Engineer: This site on bacterial ribosome-binding factor A mixes exposed hydrophobic side chains with hydroxyl groups and charges, so a binder has to cover greasy surface without leaving buried polar groups unpaired.

The target sequence is: MSRQQRISSLLKTEISTLLIKKINDDRIGFISITDIKLSSDLAHAWVYYSQIGNEQEKERTKKGLASATKFIHAELSKMIRYMSIPKLHFRFDESLEKGIKLSKKIDEISQ

The starting minibinder, 67 residues long, is: SREEFDRVVRDFYRKLDKLKRAWEAINREGKDEPAAKEARLLLVNMHHESEVSVKEKLERIAEEDAQ

Computed backbone of the complex, before any changes:
């Protein structure tokens, strides 16, 4: 496993745990961290998450994660002292929904 | 086939909806207790595993349909 893959895996696990054990923001709904992508200089991490629900629930989660980002970064920095923690950017993971939508549109065109 | 694809997607979202309802029920009953936090972590892991599984199933269906 590459260095970036090891860091991504570690951050994914620790962020998932922090969201449940130490975050008390009710705006953050039922989410799963699907992937973490790191910049080549390890200065940035894009934290992708999945959520089912209506658009209001998704917007509330987005705001809650944005509000919690500073705290999450500080907690990770306390836990993982042997490296600098990248700046965190939470992003909704649209990949599955987009793939399903595209598949249905291709099927409609083929009829 | 399109029918198989649609069935897999429907079953995935139905499963996630059941997990979400369990999450909401735990939160109503005492979300700050250690046992409740562990139960929610389990639900998050099941959420993730279900997403991995559905992506694999849809990929296999697409591969079979292309042959």

Analyst: Its two helices lie across target Ile20, Phe30, Ile52, Leu96 and Ile100. All structures and effects on binding here are computed estimates, not measured results.

Engineer: Binder His47 rests against target Phe30, Ile31 and Ser32, and binder Glu51 hydrogen-bonds to target Ser50. Would you expect H47F/E51D to help this binder engage the target?

Analyst: No, it should hinder engagement badly. No reliable bound arrangement emerges. Aspartate may be too short to reach the serine, and phenylalanine lacks histidine's polar atoms, but this variant cannot separate the two effects.

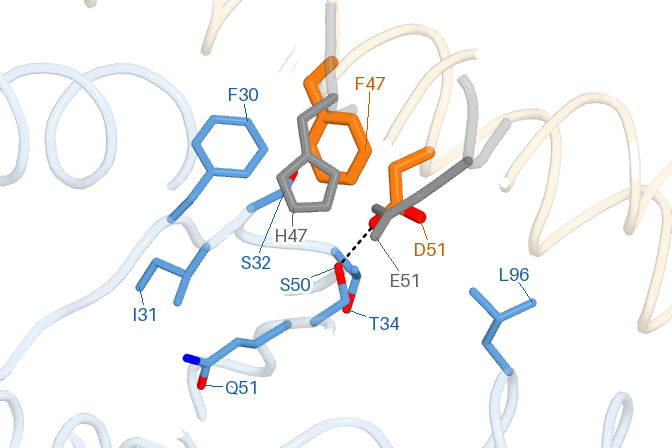
H47F/E51D near target Phe30, Ser32 and Ser50, with old side chains gray, new ones orange and target residues blue. These views use one predicted model apiece and draw its polar contacts as dashes; a bond that most other predictions lack is treated as absent in the text.

Engineer: Binder Leu19 touches target Phe30, and binder Lys55 touches target Leu96. Is L19F/K55H worth synthesizing for tighter predicted binding?

Analyst: No, it is predicted to bind far worse. The binder cannot be placed with confidence. Either ring might fit poorly where a more flexible side chain lay.

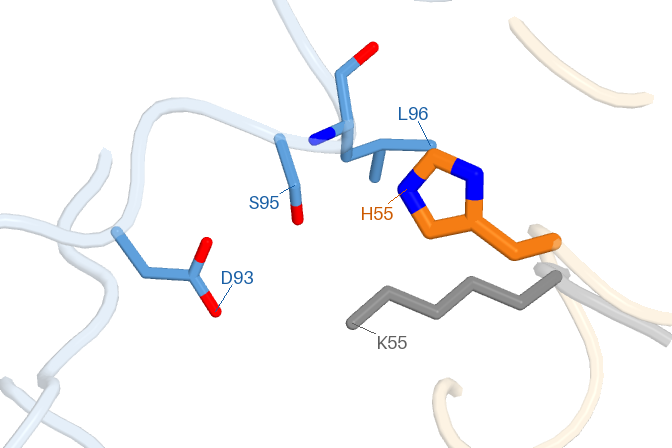
K55H, overlaid on the earlier design's pose, near target Asp93, Ser95 and Leu96.

Engineer: Binder Lys20 contacts target Phe30 and Ile52 and pairs with Glu57. Binder Lys37 touches target Lys21 and hydrogen-bonds to its backbone. Does K20P/K37N reduce predicted affinity?

Analyst: Yes, sharply. No convincing complex forms. Proline cannot make the salt bridge and probably distorts the first helix, while the shorter asparagine may add to the loss.

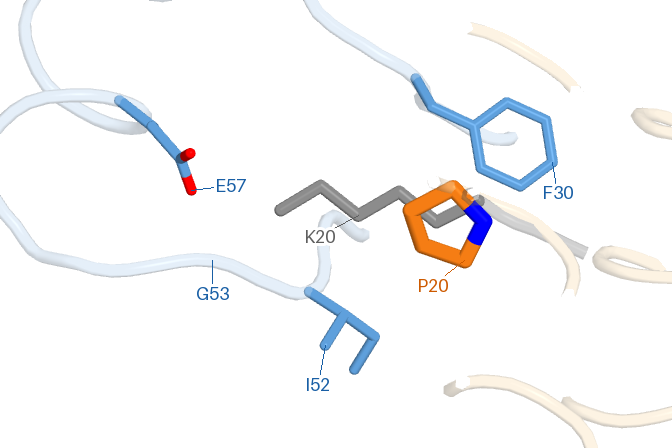
K20P near target Phe30, Ile52 and Glu57.

Engineer: Binder Leu19 and His47 both lean on target Phe30. Would you expect L19N/H47N to help engagement?

Analyst: No, it should hinder it greatly. Both asparagines still touch target Phe30, but position 47 no longer reaches target Ile31 or Ser32. Small polar amides are probably poor cover for an aromatic ring.

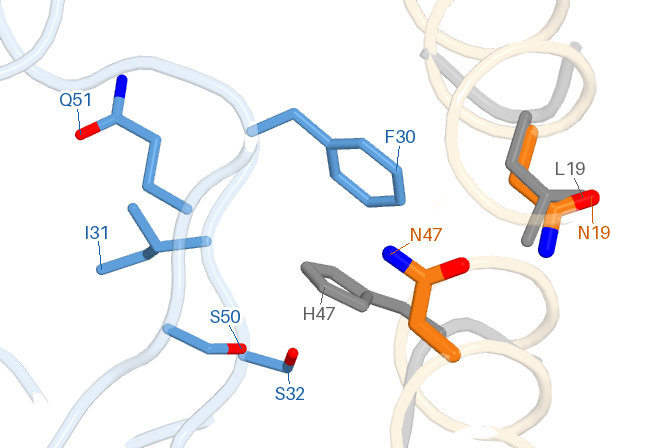
L19N/H47N around target Phe30, Ile31 and Ser32.

Engineer: Binder Trp23 and Val44 both contact target Ile20 and Phe30, with the tryptophan also covering target Gly29. Binder Lys37 meets target Lys21. Is W23L/K37V/V44L worth making?

Analyst: No, binding is expected to be much weaker. The binder's placement becomes uncertain. Losing the broad indole could uncover the hydrophobic patch, though either accompanying substitution could also hurt.

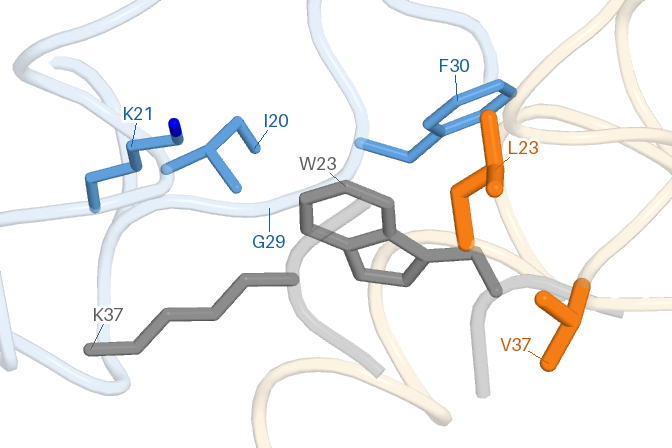
W23L/K37V, overlaid on the earlier design's pose, near target Ile20, Lys21 and Phe30.

Engineer: Binder Phe12 sits against target Leu96, binder Asp17 grazes target Ile52, and binder Glu38 pairs with target Lys21. Does F12I/D17N/E38R reduce modelled affinity?

Analyst: Yes, by a wide margin, so the starting design remains the best so far. There is no dependable complex to inspect. Arginine would turn a charge attraction into repulsion, and isoleucine offers less hydrophobic surface.

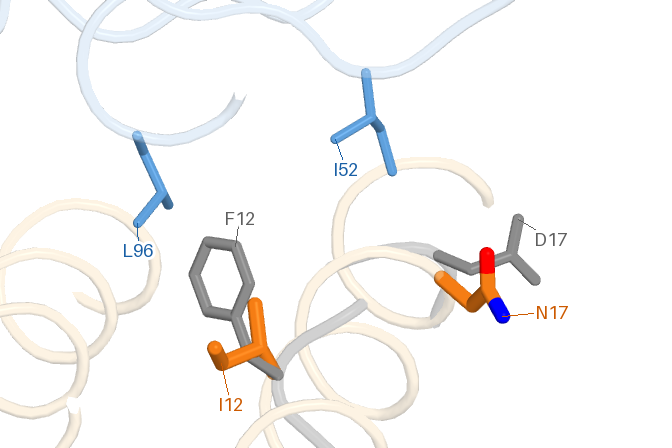
F12I/D17N, overlaid on the earlier design's pose, near target Ile52 and Leu96.

Engineer: Binder Leu16 touches target Ile52, Lys31 in the binder's loop pairs with target Asp26, and binder Ser53 has no lasting target contact. Would you expect L16A/K31R/S53A to help?

Analyst: Yes, it should help, and all three carry forward into the best design so far. Binder Ala16 still touches target Ile52, while binder Arg31 trades the salt bridge for a hydrogen bond to target Asn24. Binder His47 shifts from target Ile31 and Ser32 toward Ile52. Arginine's extra donors or alanine's preference for helices could explain the gain, but no substitution is isolated.

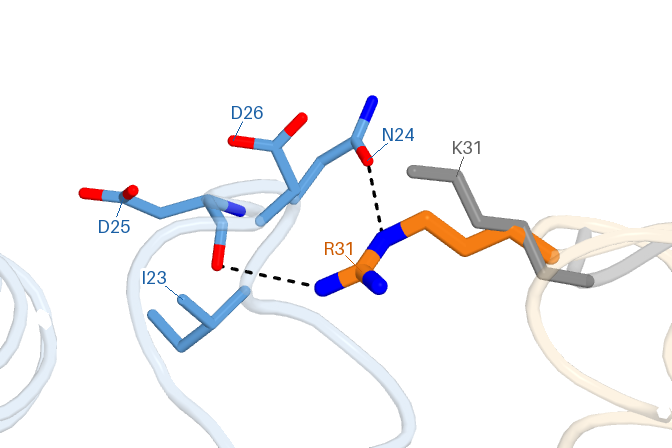
K31R near target Asn24 and Asp26.

Engineer: In that design, binder Arg40 lies on target Ile20, and binder Glu51 hydrogen-bonds to target Ser32 and Ser50. Is R40E/E51R worth synthesizing?

Analyst: No, predicted binding is far worse. These charge reversals leave no trustworthy pose. Arginine cannot accept hydrogen bonds from the serines as a carboxylate can, and glutamate may cover the isoleucine less well.

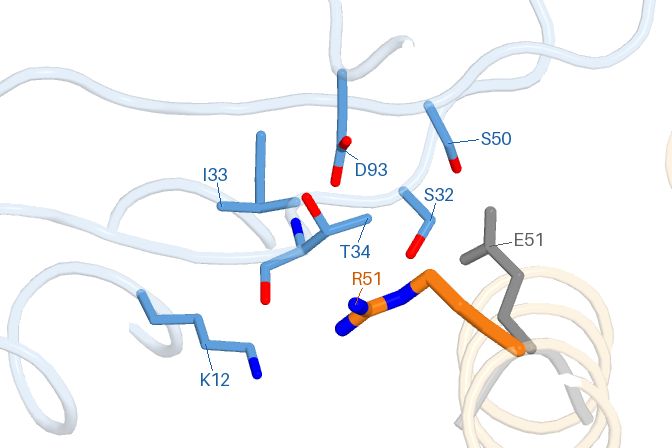
E51R, overlaid on the earlier design's pose, near target Lys12, Ser32 and Ser50.

Engineer: Binder Trp23 covers target Gly29 and Phe30. Binder His48 hydrogen-bonds to target Lys12 and Ser32 and touches Thr34, while binder Asp65 has no stable partner on the target. Does W23Y/H48F/D65A reduce predicted affinity?

Analyst: Yes, greatly. Binder Tyr23 contacts target Ile20 and Phe30. Binder Phe48 still lies against target Lys12 and Thr34, but histidine's hydrogen bonds are gone. That loss is a plausible cause, though the other substitutions may contribute.

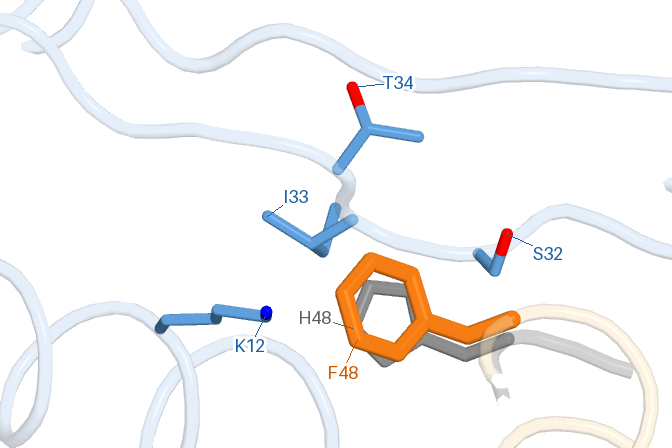
H48F near target Lys12, Ser32 and Thr34.

Engineer: Binder Arg2 forms a salt bridge with target Asp107, binder Val9 touches target Ile100, and binder Leu43 only brushes target Phe30. Would you expect R2W/V9T/L43R to help?

Analyst: No, it should hinder engagement severely. No clear binding mode remains. The variant removes a charge pair and puts polar groups beside hydrophobic residues, any of which could be costly.

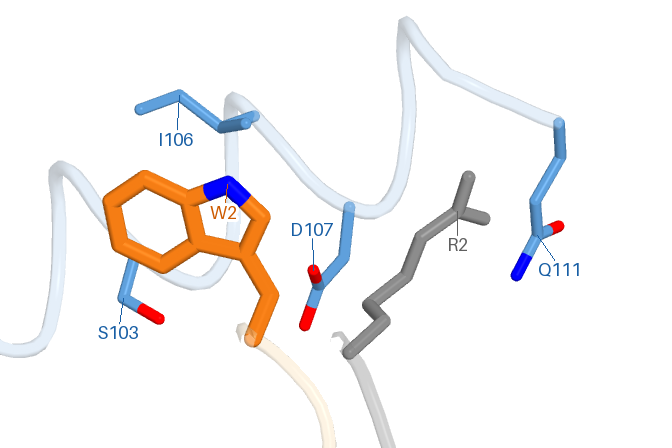
R2W near target Ser103, Ile106 and Asp107.

Engineer: Binder Lys37 and Arg40 both contact target Ile20, and the lysine also touches target Lys21 and bonds to its backbone. Is K37Q/R40M worth making?

Analyst: Yes, it is predicted to bind better and becomes the best design so far. Binder Gln37 and Met40 keep the packing, without that backbone bond. Binder Trp23 regains target Ile20, and binder Arg31 gains hydrogen bonds to the backbone of target Leu19 and Ile20. Neutral side chains probably suit an isoleucine next to a lysine better than positive ones do.

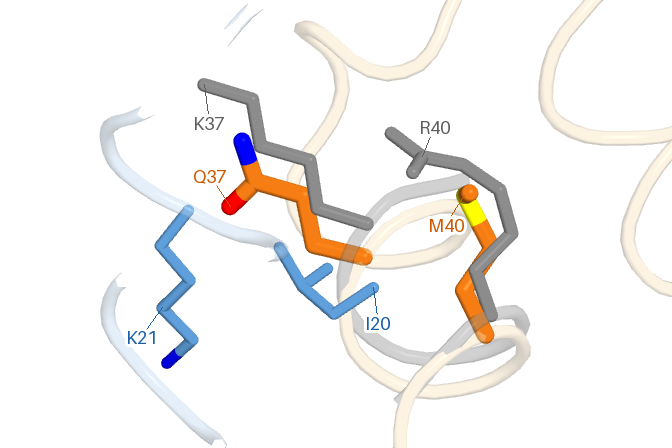
K37Q/R40M near target Ile20 and Lys21.

Engineer: Binder Phe5 touches target Ser103, and binder Glu51 bonds to target Ser32 and Ser50. Binder Lys55 bonds to target Ser95 and lies along Leu96. Does F5H/E51I/K55L reduce computed affinity?

Analyst: Yes, steeply. The binder shifts, none of the new side chains holds a target contact, and binder His48 loses its bond to target Lys12. Replacing Glu51 is a suspect, since the earlier variants that changed it also fare badly.

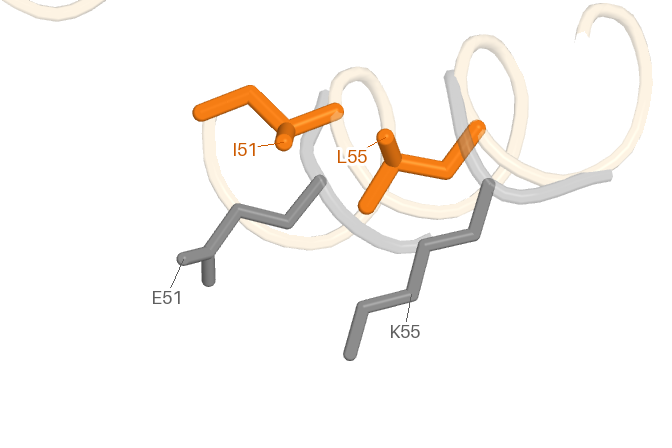
E51I/K55L, with the old binder overlaid on the new pose and no target residue close enough to draw.

Engineer: Binder Ala16 touches target Ile52, and binder Trp23 covers target Ile20, Gly29 and Phe30. Binder Arg31 bonds to the backbone of target Leu19, Ile20 and Ile23. Would you expect A16M/W23F/R31K to help?

Analyst: No, predicted engagement seems unaffected, so none is kept. Methionine retains target Ile52, phenylalanine retains target Ile20 and Phe30, and lysine makes the same backbone bonds. Each replacement apparently does much the same job.

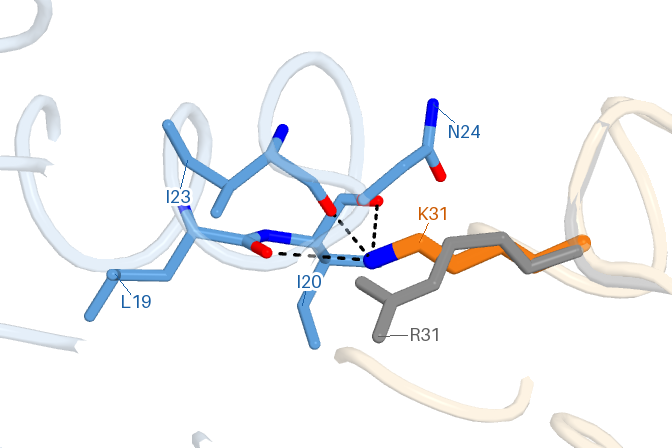
R31K near target Leu19, Ile20 and Ile23.

Engineer: Neither Asp17 nor Asn45 of the binder contacts the target consistently. Is D17G/N45A worth synthesizing?

Analyst: Probably not, as modelled binding looks about the same. The new residues make no lasting contact either, which likely explains the tolerance.

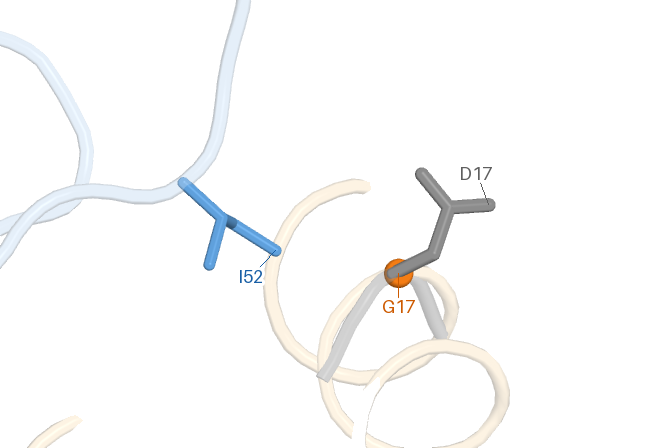
D17G near target Ile52.

Engineer: Binder His47 now touches target Phe30 and Ile52, while binder Lys55 meets target Ser95 and Leu96. Does H47F/K55L reduce predicted affinity?

Analyst: No, it stays about level, and the pair is not adopted. Binder Phe47 adds target Ser32 and Gln51. Binder Leu55 loses the hydrogen bond but touches target Leu96 and Gly99. Losses elsewhere, including binder Val9 against target Ile100, may offset the new packing. Both substitutions earlier accompanied changes to Glu51, which strengthens the suspicion about that position.

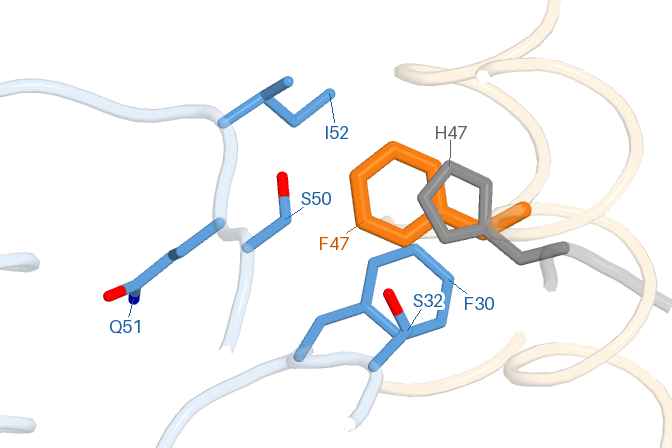
H47F near target Phe30, Ser32, Gln51 and Ile52.

Engineer: Binder Asp17 has no regular target contact, binder Trp23 covers the patch around target Phe30, and binder His48 bonds to target Lys12 and Ser32. Would you expect D17G/W23F/H48F to help?

Analyst: No, it should hinder engagement heavily. The binder moves, none of these positions holds the target, and binder Glu51 loses its bond to target Ser32. D17G and W23F are each tolerated in other combinations, so H48F is the likeliest cause.

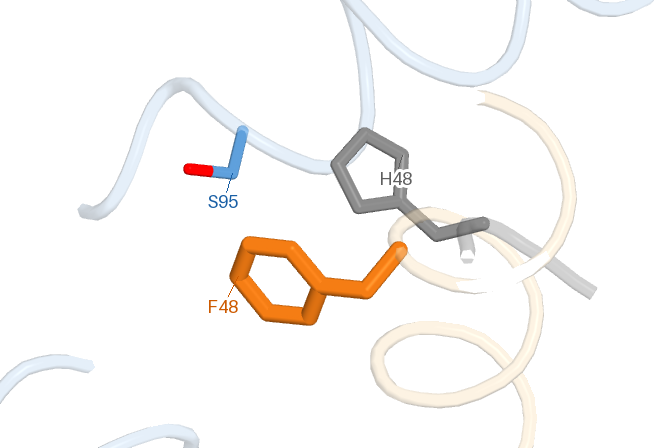
H48F, with the old binder overlaid on the new pose, near target Ser95.

Engineer: Binder Phe5 rests on target Ser103, and binder Val54 on target Leu96. Is F5H/V54F worth making?

Analyst: Probably not, since predicted binding is essentially unchanged. Binder His5 hydrogen-bonds to target Ser103 and also touches Ile100 and Lys104, while binder Phe54 adds target Ile100. However, binder Arg2 leaves target Asp107, and binder His48 loses its bond to target Ser32, so gains and losses may cancel.

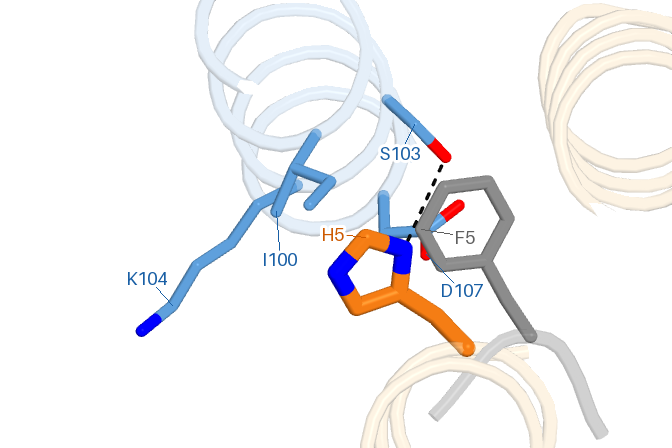
F5H near target Ile100, Ser103 and Lys104.

Engineer: Which design is best overall?

Analyst: The one carrying L16A/K31R/K37Q/R40M/S53A, which has a confidently modelled interface and is predicted to bind far better than the start.

Its sequence is: SREEFDRVVRDFYRKADKLKRAWEAINREGRDEPAAQEAMLLLVNMHHESEVAVKEKLERIAEEDAQ

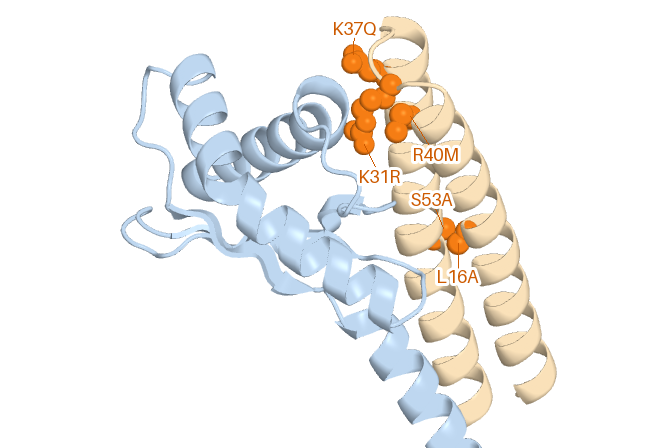
The final complex, with the target pale blue, the binder pale orange and the side chains that differ from the start as orange spheres.

Engineer: What does this target want from a binder?

Analyst: The predictions favor hydrophobic cover with specific polar contacts preserved, though every variant combines substitutions, so individual roles are inferred. An aromatic residue at binder position 23, with Leu19, Met40, Leu41 and Val44, covers the patch around target Ile20 and Phe30. Binder Val9, Phe12, Tyr13 and Val54 cover the region of target Leu96 and Ile100.

Between those patches, the predictions favor keeping binder His48 and Glu51 to hydrogen-bond with target Lys12, Ser32 and Ser50. Every variant replacing either fares far worse. They also favor the neutral pair Gln37 and Met40 beside target Ile20 and Lys21, and arginine or lysine at binder position 31 to reach the target backbone. Binder positions 5, 16, 17, 45 and 54 look more forgiving, and position 47 appears to accept histidine or phenylalanine.

The predictions argue against proline within the first helix, small polar residues against target Phe30, and breaking the salt bridges from binder Lys20 and Glu38 to target Glu57 and Lys21.